A tryptophan on a helix, with leucines and phenylalanines nearby and several arginines among them, distinguished this site on the outer membrane lipoprotein Blc from Frateuria. Every structure and effect on binding described here was a prediction model's presumably reasonable guess, and none was measured.

The target had this sequence: MRQHTGRRPPQRPSSTGNLGSRGVEAVPWLDLDRFLGRWHGVAWLPLPFQRRCAGELTLEYASRDDGLIAVHSACRAGDGSMSEVHGVMRQPERLREPAKLQLRFAPAWLERLRFVWNEHWVIGLDRDYRWAVIGEPQRRYLWILGRDARMDYHLFEELKGIARRMGYDLAPLLLSRQRVD

The 66-residue minibinder began as: SEEEERELVAFVLEEAIRAVRRKIKAGTFTKENRKAMREALKDPYKKFPDITEPFIKAFKEALKKL

Predicted starting complex, target first:
Amino acid sequence: MRQHTGRRPPQRPSSTGNLGSRGVEAVPWLDLDRFLGRWHGVAWLPLPFQRRCAGELTLEYASRDDGLIAVHSACRAGDGSMSEVHGVMRQPERLREPAKLQLRFAPAWLERLRFVWNEHWVIGLDRDYRWAVIGEPQRRYLWILGRDARMDYHLFEELKGIARRMGYDLAPLLLSRQRVD
Amino acid sequence: SEEEERELVAFVLEEAIRAVRRKIKAGTFTKENRKAMREALKDPYKKFPDITEPFIKAFKEALKKL
Repeated sequence: MRQHTGRRPPQRPSSTGNLGSRGVEAVPWLDLDRFLGRWHGVAWLPLPFQRRCAGELTLEYASRDDGLIAVHSACRAGDGSMSEVHGVMRQPERLREPAKLQLRFAPAWLERLRFVWNEHWVIGLDRDYRWAVIGEPQRRYLWILGRDARMDYHLFEELKGIARRMGYDLAPLLLSRQRVD
Repeated sequence: SEEEERELVAFVLEEAIRAVRRKIKAGTFTKENRKAMREALKDPYKKFPDITEPFIKAFKEALKKL
């Protein structure tokens, strides 16, 4: 049975050159069904419309009947209000690049631009799917995710290291209030 | 809130124009993509014209380069 005898793919070989920031690289494998469900944001580089998010950031992924993935993101702003956005995700290269997902947040009018997709790459992933790091090639957005809202400090530093080695500037990284002990 | 909606609309439009420009430069902007963009421009989002009008202009400019 594949789940019992499946080999985990190797970690991507090091692509670091002189400065260790040659590009953003997705993990080589992703079991999409195990990736689905709710994730808590431990830290993030915010989308512009989520700049006010202070905590309780979630990303929820659920399969749809049409083969796409429903995405729901919510957070609590510093003033206590809740913000929500809905989107659609796809896996355009399921066999060759399973972790290079694509995401679209679209009000009804903008759904006419269905050919426009934002990259949503899994660039770090726990063997047991308990944490993940999501980024994209232009290094504008990042999510450090856990199945739990709280994350061990040393693990968190390691996950920031993944992004930093791929050339992310983490100075503007926002930290969830719920992460702090 | 209306401010959050405005920021979402601006984000989506900015990402869209960036994607369109990349596809045109790479030669991967298809006839289907052009048709979809023309249809969207016929009935632009009306709620935030101060945000959408600059992007409508940018989309029209990009189409002229085809």

The binder's first helix laid Leu8, Phe11 and Val12 against hydrophobic target residues, including Phe49 and Leu110, while its Glu15 paired with the target's Arg140. Its second helix reached the target's Phe115 and that tryptophan, Trp109. Each mutant was made from, and compared with, the best design so far, called the template.

The first mutant had isoleucine in place of Val12 and tyrosine in place of Ala40. Predicted binding stayed about the same. Ile12 kept valine's contact with the target's Leu110 and added Phe105, Pro107 and Trp109, while Tyr40, on the second helix, met Arg112 and Leu113 as alanine had. The wider contact brought no evident benefit, and neither swap was kept.

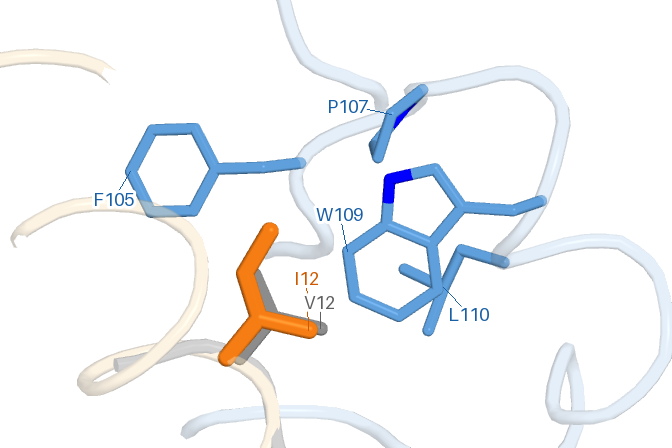
Isoleucine (orange) in place of Val12 (gray), with the target's Phe105, Pro107, Trp109 and Leu110 in blue. Each close-up shows one of several predicted models, with close polar atoms joined by dashes; the text goes by what most predictions agree on, which may be fewer bonds.

Glutamate in place of Asp43, on the second helix, was predicted to improve binding. Aspartate had only grazed the target's Trp109, whereas glutamate rested against it, probably because its extra methylene gave more reach with the same charge. Elsewhere, the binder's Glu5 gained a hydrogen bond to Trp109, and its Leu8 gained contact with the target's Phe105 and Ala106. This mutant became the template.

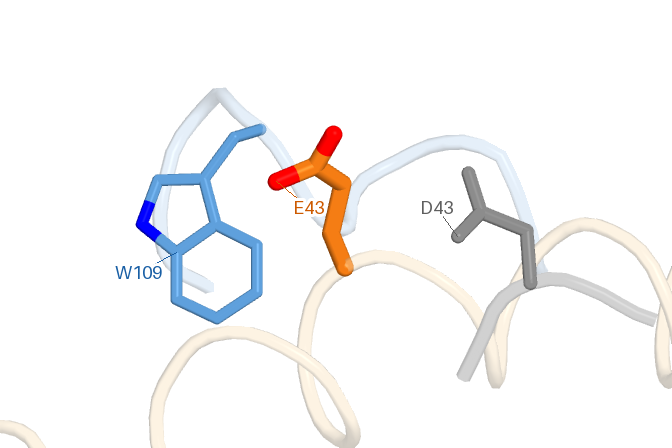
Glutamate in place of Asp43 beside the target's Trp109, with the old binder laid onto the new pose.

With glutamate in place of Leu8 and aspartate in place of Glu43, the modelled interaction got much weaker, and the binder could not be placed reliably. Leu8 had occupied a hydrophobic patch formed by the target's Phe49, Val85, Phe105, Ala106 and Pro107. Burying a charge there was probably costly, although shortening residue 43 also undid the earlier gain. Both swaps were dropped.

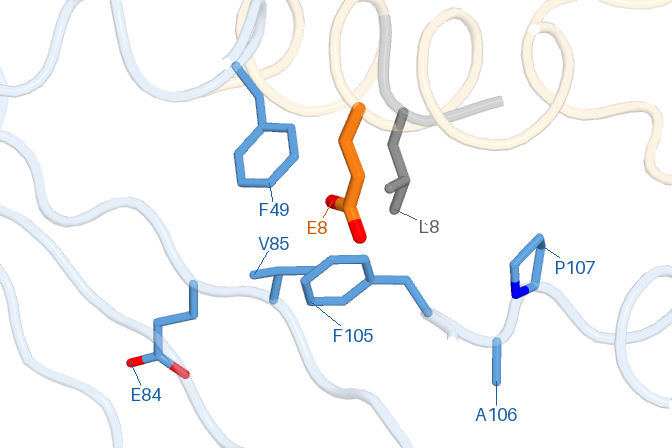
Glutamate in place of Leu8, with the target's Phe49, Glu84, Val85 and Phe105.

Isoleucine in place of Glu5, together with lysine in place of Leu8, was expected to hurt. Ile5 could not hydrogen-bond to the target's Trp109. Lys8 still touched Phe49 and Val85, perhaps through its hydrocarbon stem, but lost the rest of the patch. Either loss could have mattered, and the template stood.

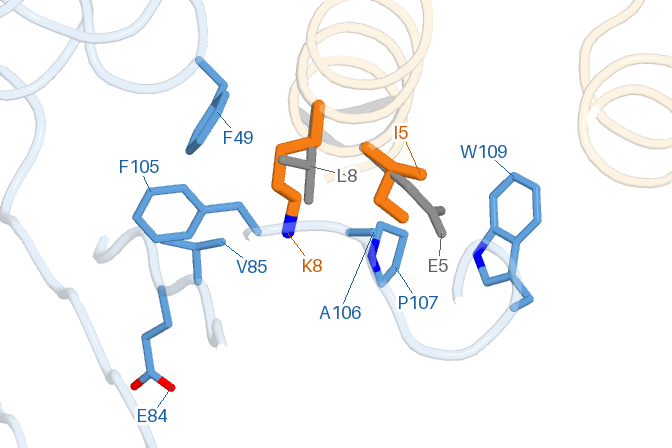
Lysine in place of Leu8 and isoleucine in place of Glu5, with the target's Phe49, Val85, Phe105 and Trp109.

A mutant carrying isoleucine in place of Leu8 and methionine in place of Lys47 was predicted to diminish binding sharply. Of the target's patch, Ile8 retained only Phe49, and on the second helix Met47 lost lysine's contact with Trp109, as did Glu43. Isoleucine branches closer to the backbone than leucine, so shape may have counted as well as hydrophobicity. The pair was discarded.

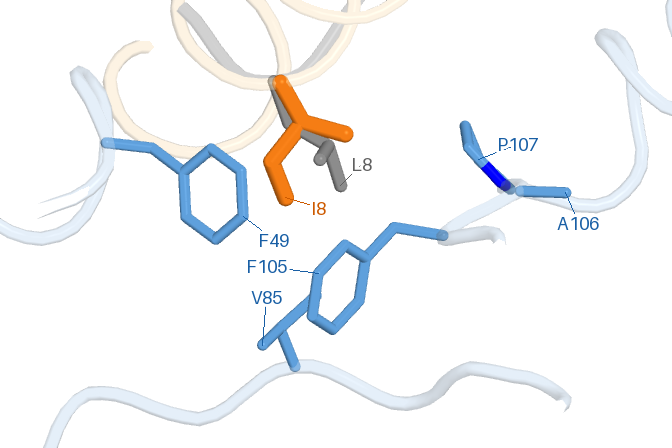
Isoleucine in place of Leu8, with the target's Phe49, Val85, Phe105, Ala106 and Pro107.

Isoleucine in place of Val9 and proline in place of Glu15 were together predicted to be harmful. Ile9 leaned on the target's Trp109 as valine had. Pro15 touched Val116 and Asn118 but gave up glutamate's hydrogen bond to Asn118 and salt bridge with Arg140, and it may also have strained the first helix. Neither was retained.

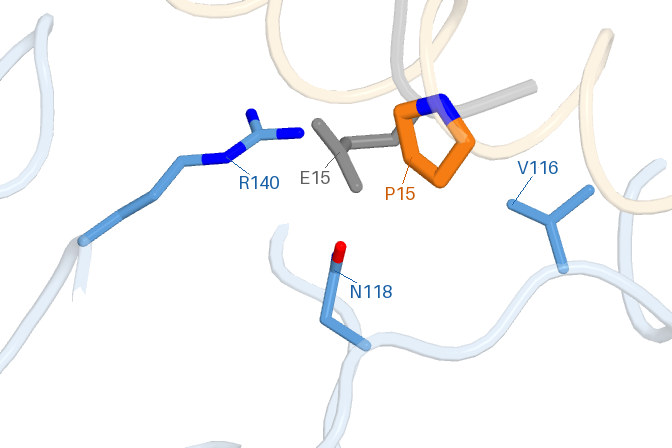
Proline in place of Glu15, with the target's Val116, Asn118 and Arg140.

Next came aspartate in place of Glu3 and histidine in place of Glu15, a pair predicted to impair binding. Glu3 had merely brushed the target's Arg52, and Asp3 made no lasting contact. His15 preserved the hydrogen bond to Asn118 but not the salt bridge with Arg140, suggesting that the negative charge itself was useful. The template was unchanged.

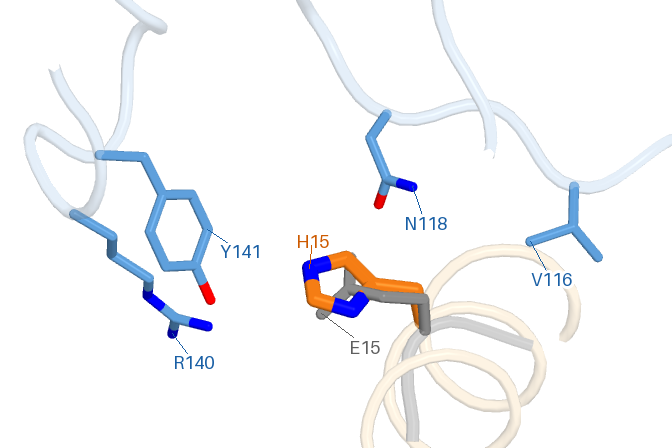
Histidine in place of Glu15, with the target's Val116, Asn118, Arg140 and Tyr141.

Arginine in place of Glu15, combined with leucine in place of Ala16, was expected to hurt badly. Arg15 hydrogen-bonded to the target's Asn118 and Tyr141 but brought a positive charge close to Arg140. Leu16 extended alanine's contact with Leu113 to Phe115 and Val116, while the binder's Leu8 lost part of its patch. Repulsion, crowding or both may have shifted the helix, and the mutant was set aside.

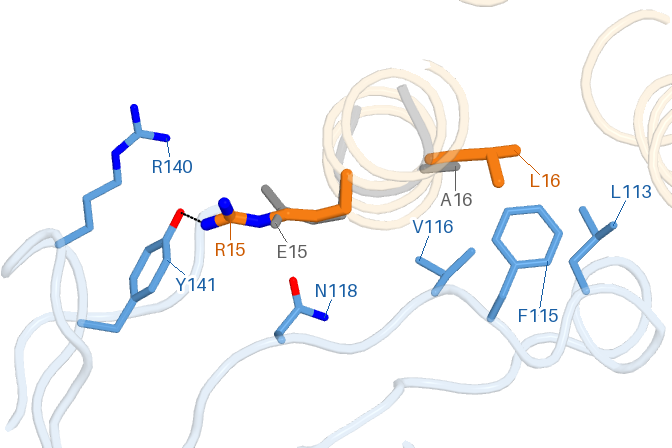
Arginine in place of Glu15 and leucine in place of Ala16, with the target's Leu113, Phe115, Asn118 and Arg140.

With phenylalanine in place of Leu8 and arginine in place of Lys23, the modelled interaction got weaker. Arg23, late in the first helix, lay against the target's Phe115 as lysine had. Phe8 held Phe49, Phe105 and Pro107 but lost Val85 and Ala106, and the hydrogen bonds from the binder's Glu5 and Glu15 disappeared. The ring seemed to sit less well in this mutant, which was not kept.

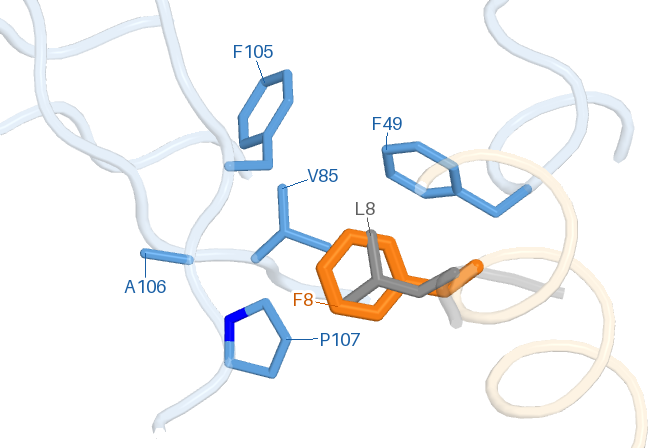
Phenylalanine in place of Leu8, with the target's Phe49, Val85, Phe105, Ala106 and Pro107.

Phenylalanine in place of Leu8, paired with tryptophan in place of Phe48, was predicted to diminish binding. The binder's Phe48, in a loop, had only skimmed the target's Trp109, and Trp48 found no steady partner. Phe8 again missed Val85 and Ala106, and the same hydrogen bonds were lost, so the template remained.

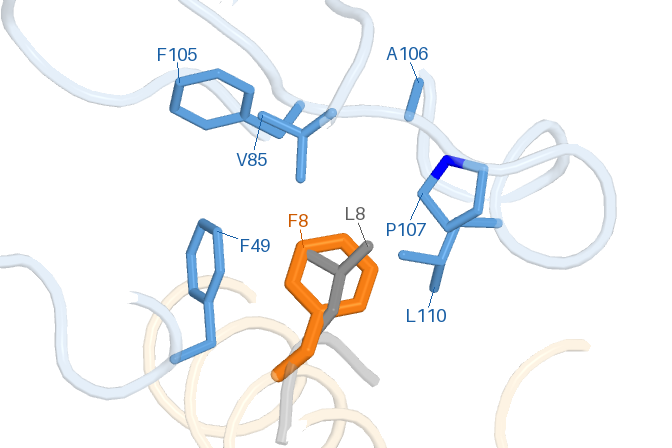
Phenylalanine in place of Leu8, with the target's Phe49, Val85, Phe105 and Leu110.

Tyrosine in place of Phe11 was predicted to be harmless, though no better. The ring still lay against the target's Leu47, Pro48, Phe49 and Tyr141, and it added a hydrogen bond to Asn118. That gain may have been offset as the binder's Leu8 lost Phe105 and Ala106. Phe11 stayed.

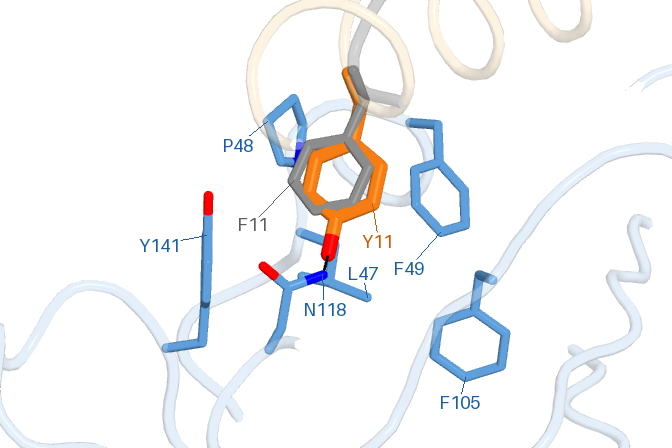
Tyrosine in place of Phe11, with the target's Leu47, Pro48, Phe49, Asn118 and Tyr141.

A mutant with aspartate in place of Glu5 and isoleucine in place of Phe48 was predicted to impair binding. Ile48 remained at the fringe of the target's Trp109, like phenylalanine before it. Asp5 lost the hydrogen bond to that tryptophan, plausibly for lack of reach. New contacts elsewhere, including a salt bridge from the binder's Glu3 to Arg52, apparently did not compensate, and both swaps were dropped.

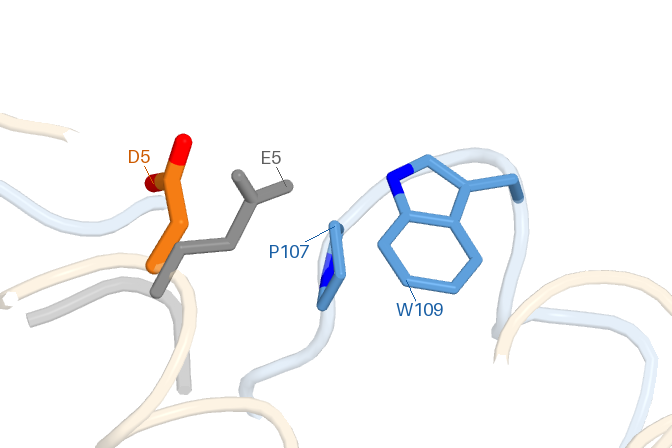
Aspartate in place of Glu5, with the target's Pro107 and Trp109.

Phenylalanine in place of Leu8, paired with alanine in place of Pro44, was predicted to boost binding. Here Phe8 covered the whole target patch that leucine had, although the binder's Glu5 lost its hydrogen bond. Ala44 kept proline's contact with Trp109 but not with Leu110. Removing proline may have let the second helix settle differently and so accommodated the ring, but Ala44 was never tried alone. Both swaps entered the template.

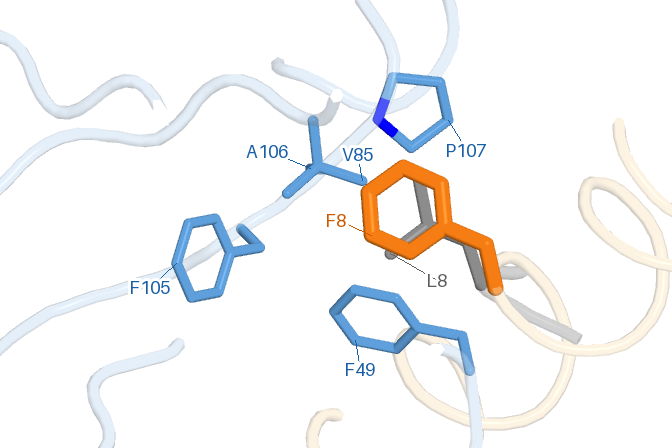
Phenylalanine in place of Leu8, with the target's Phe49, Val85, Phe105, Ala106 and Pro107.

With leucine in place of Phe8 and histidine in place of Lys23, the modelled interaction got stronger. Leu8 covered the patch except for Ala106, and His23 had only glancing contact with the target's Phe115, where lysine had rested. The binder's Glu5 regained its hydrogen bond to Trp109, its Val9 reached Leu110, and its Phe29 met Phe115. These gains may explain the result, though neither swap could be credited separately. Both were carried forward.

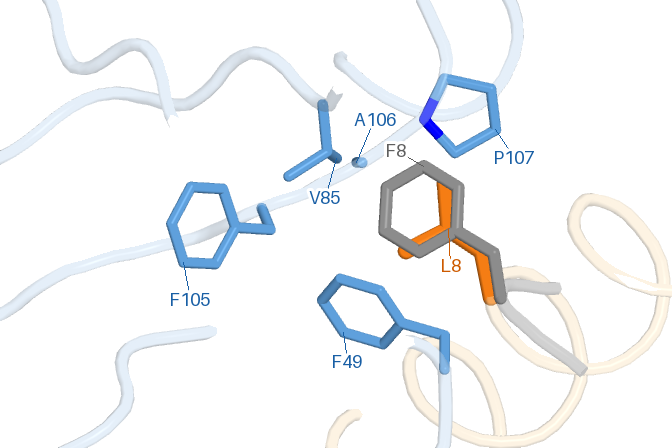
Leucine in place of Phe8, with the target's Phe49, Val85, Phe105, Ala106 and Pro107.

Isoleucine in place of Glu5 and lysine in place of Ala16 were predicted to be very harmful, leaving no trustworthy arrangement of the complex. Ile5 could not supply the hydrogen bond to the target's Trp109. Ala16 had sat just within reach of Leu113, Phe115 and Val116, where a long, charged side chain was probably unwelcome. The pair was rejected.

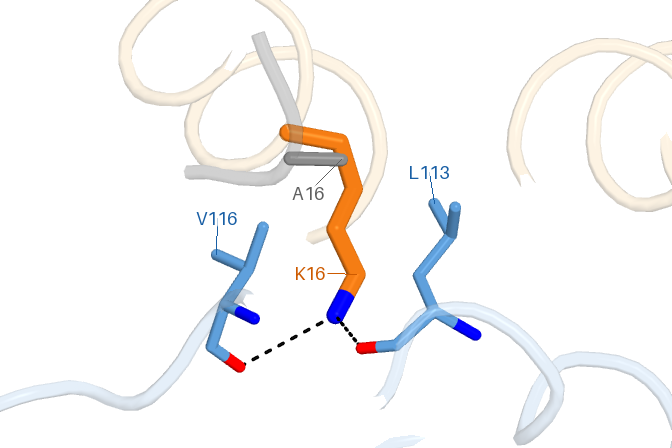
Lysine in place of Ala16, with the target's Leu113 and Val116.

The best design overall therefore had histidine in place of Lys23, glutamate in place of Asp43 and alanine in place of Pro44. Its interface was modelled with confidence, and its predicted binding was far better than at the start.

Its sequence was: SEEEERELVAFVLEEAIRAVRRHIKAGTFTKENRKAMREALKEAYKKFPDITEPFIKAFKEALKKL

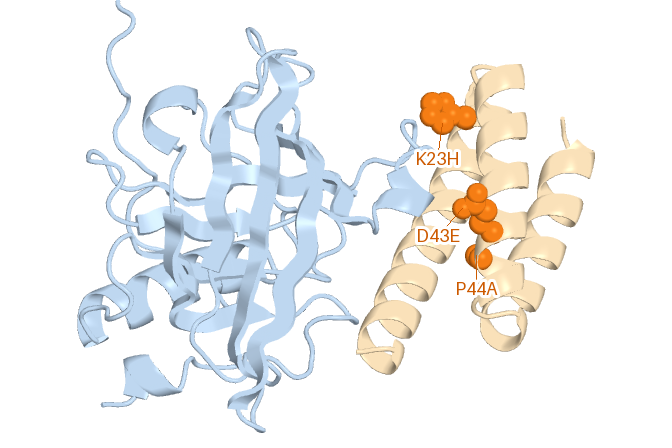
The whole final complex, with the target pale blue, the binder pale orange and side chains that differ from the start as orange spheres.

The predictions favored a first helix with a closely fitted hydrophobic face: leucine at binder position 8 for the target's Phe49 and Phe105 patch, phenylalanine or tyrosine at 11, and valine or isoleucine at 12. Around that face they favored glutamate at 5 for Trp109, glutamate at 15 for Asn118 and Arg140, and a small residue at 16. On the second helix they favored glutamate at 43 and, less certainly, alanine at 44, both against Trp109. Although most swaps came in pairs, the predictions argued against charge or early branching at 8, bulk at 16, and losing the negative charge at 15, especially by reversing it.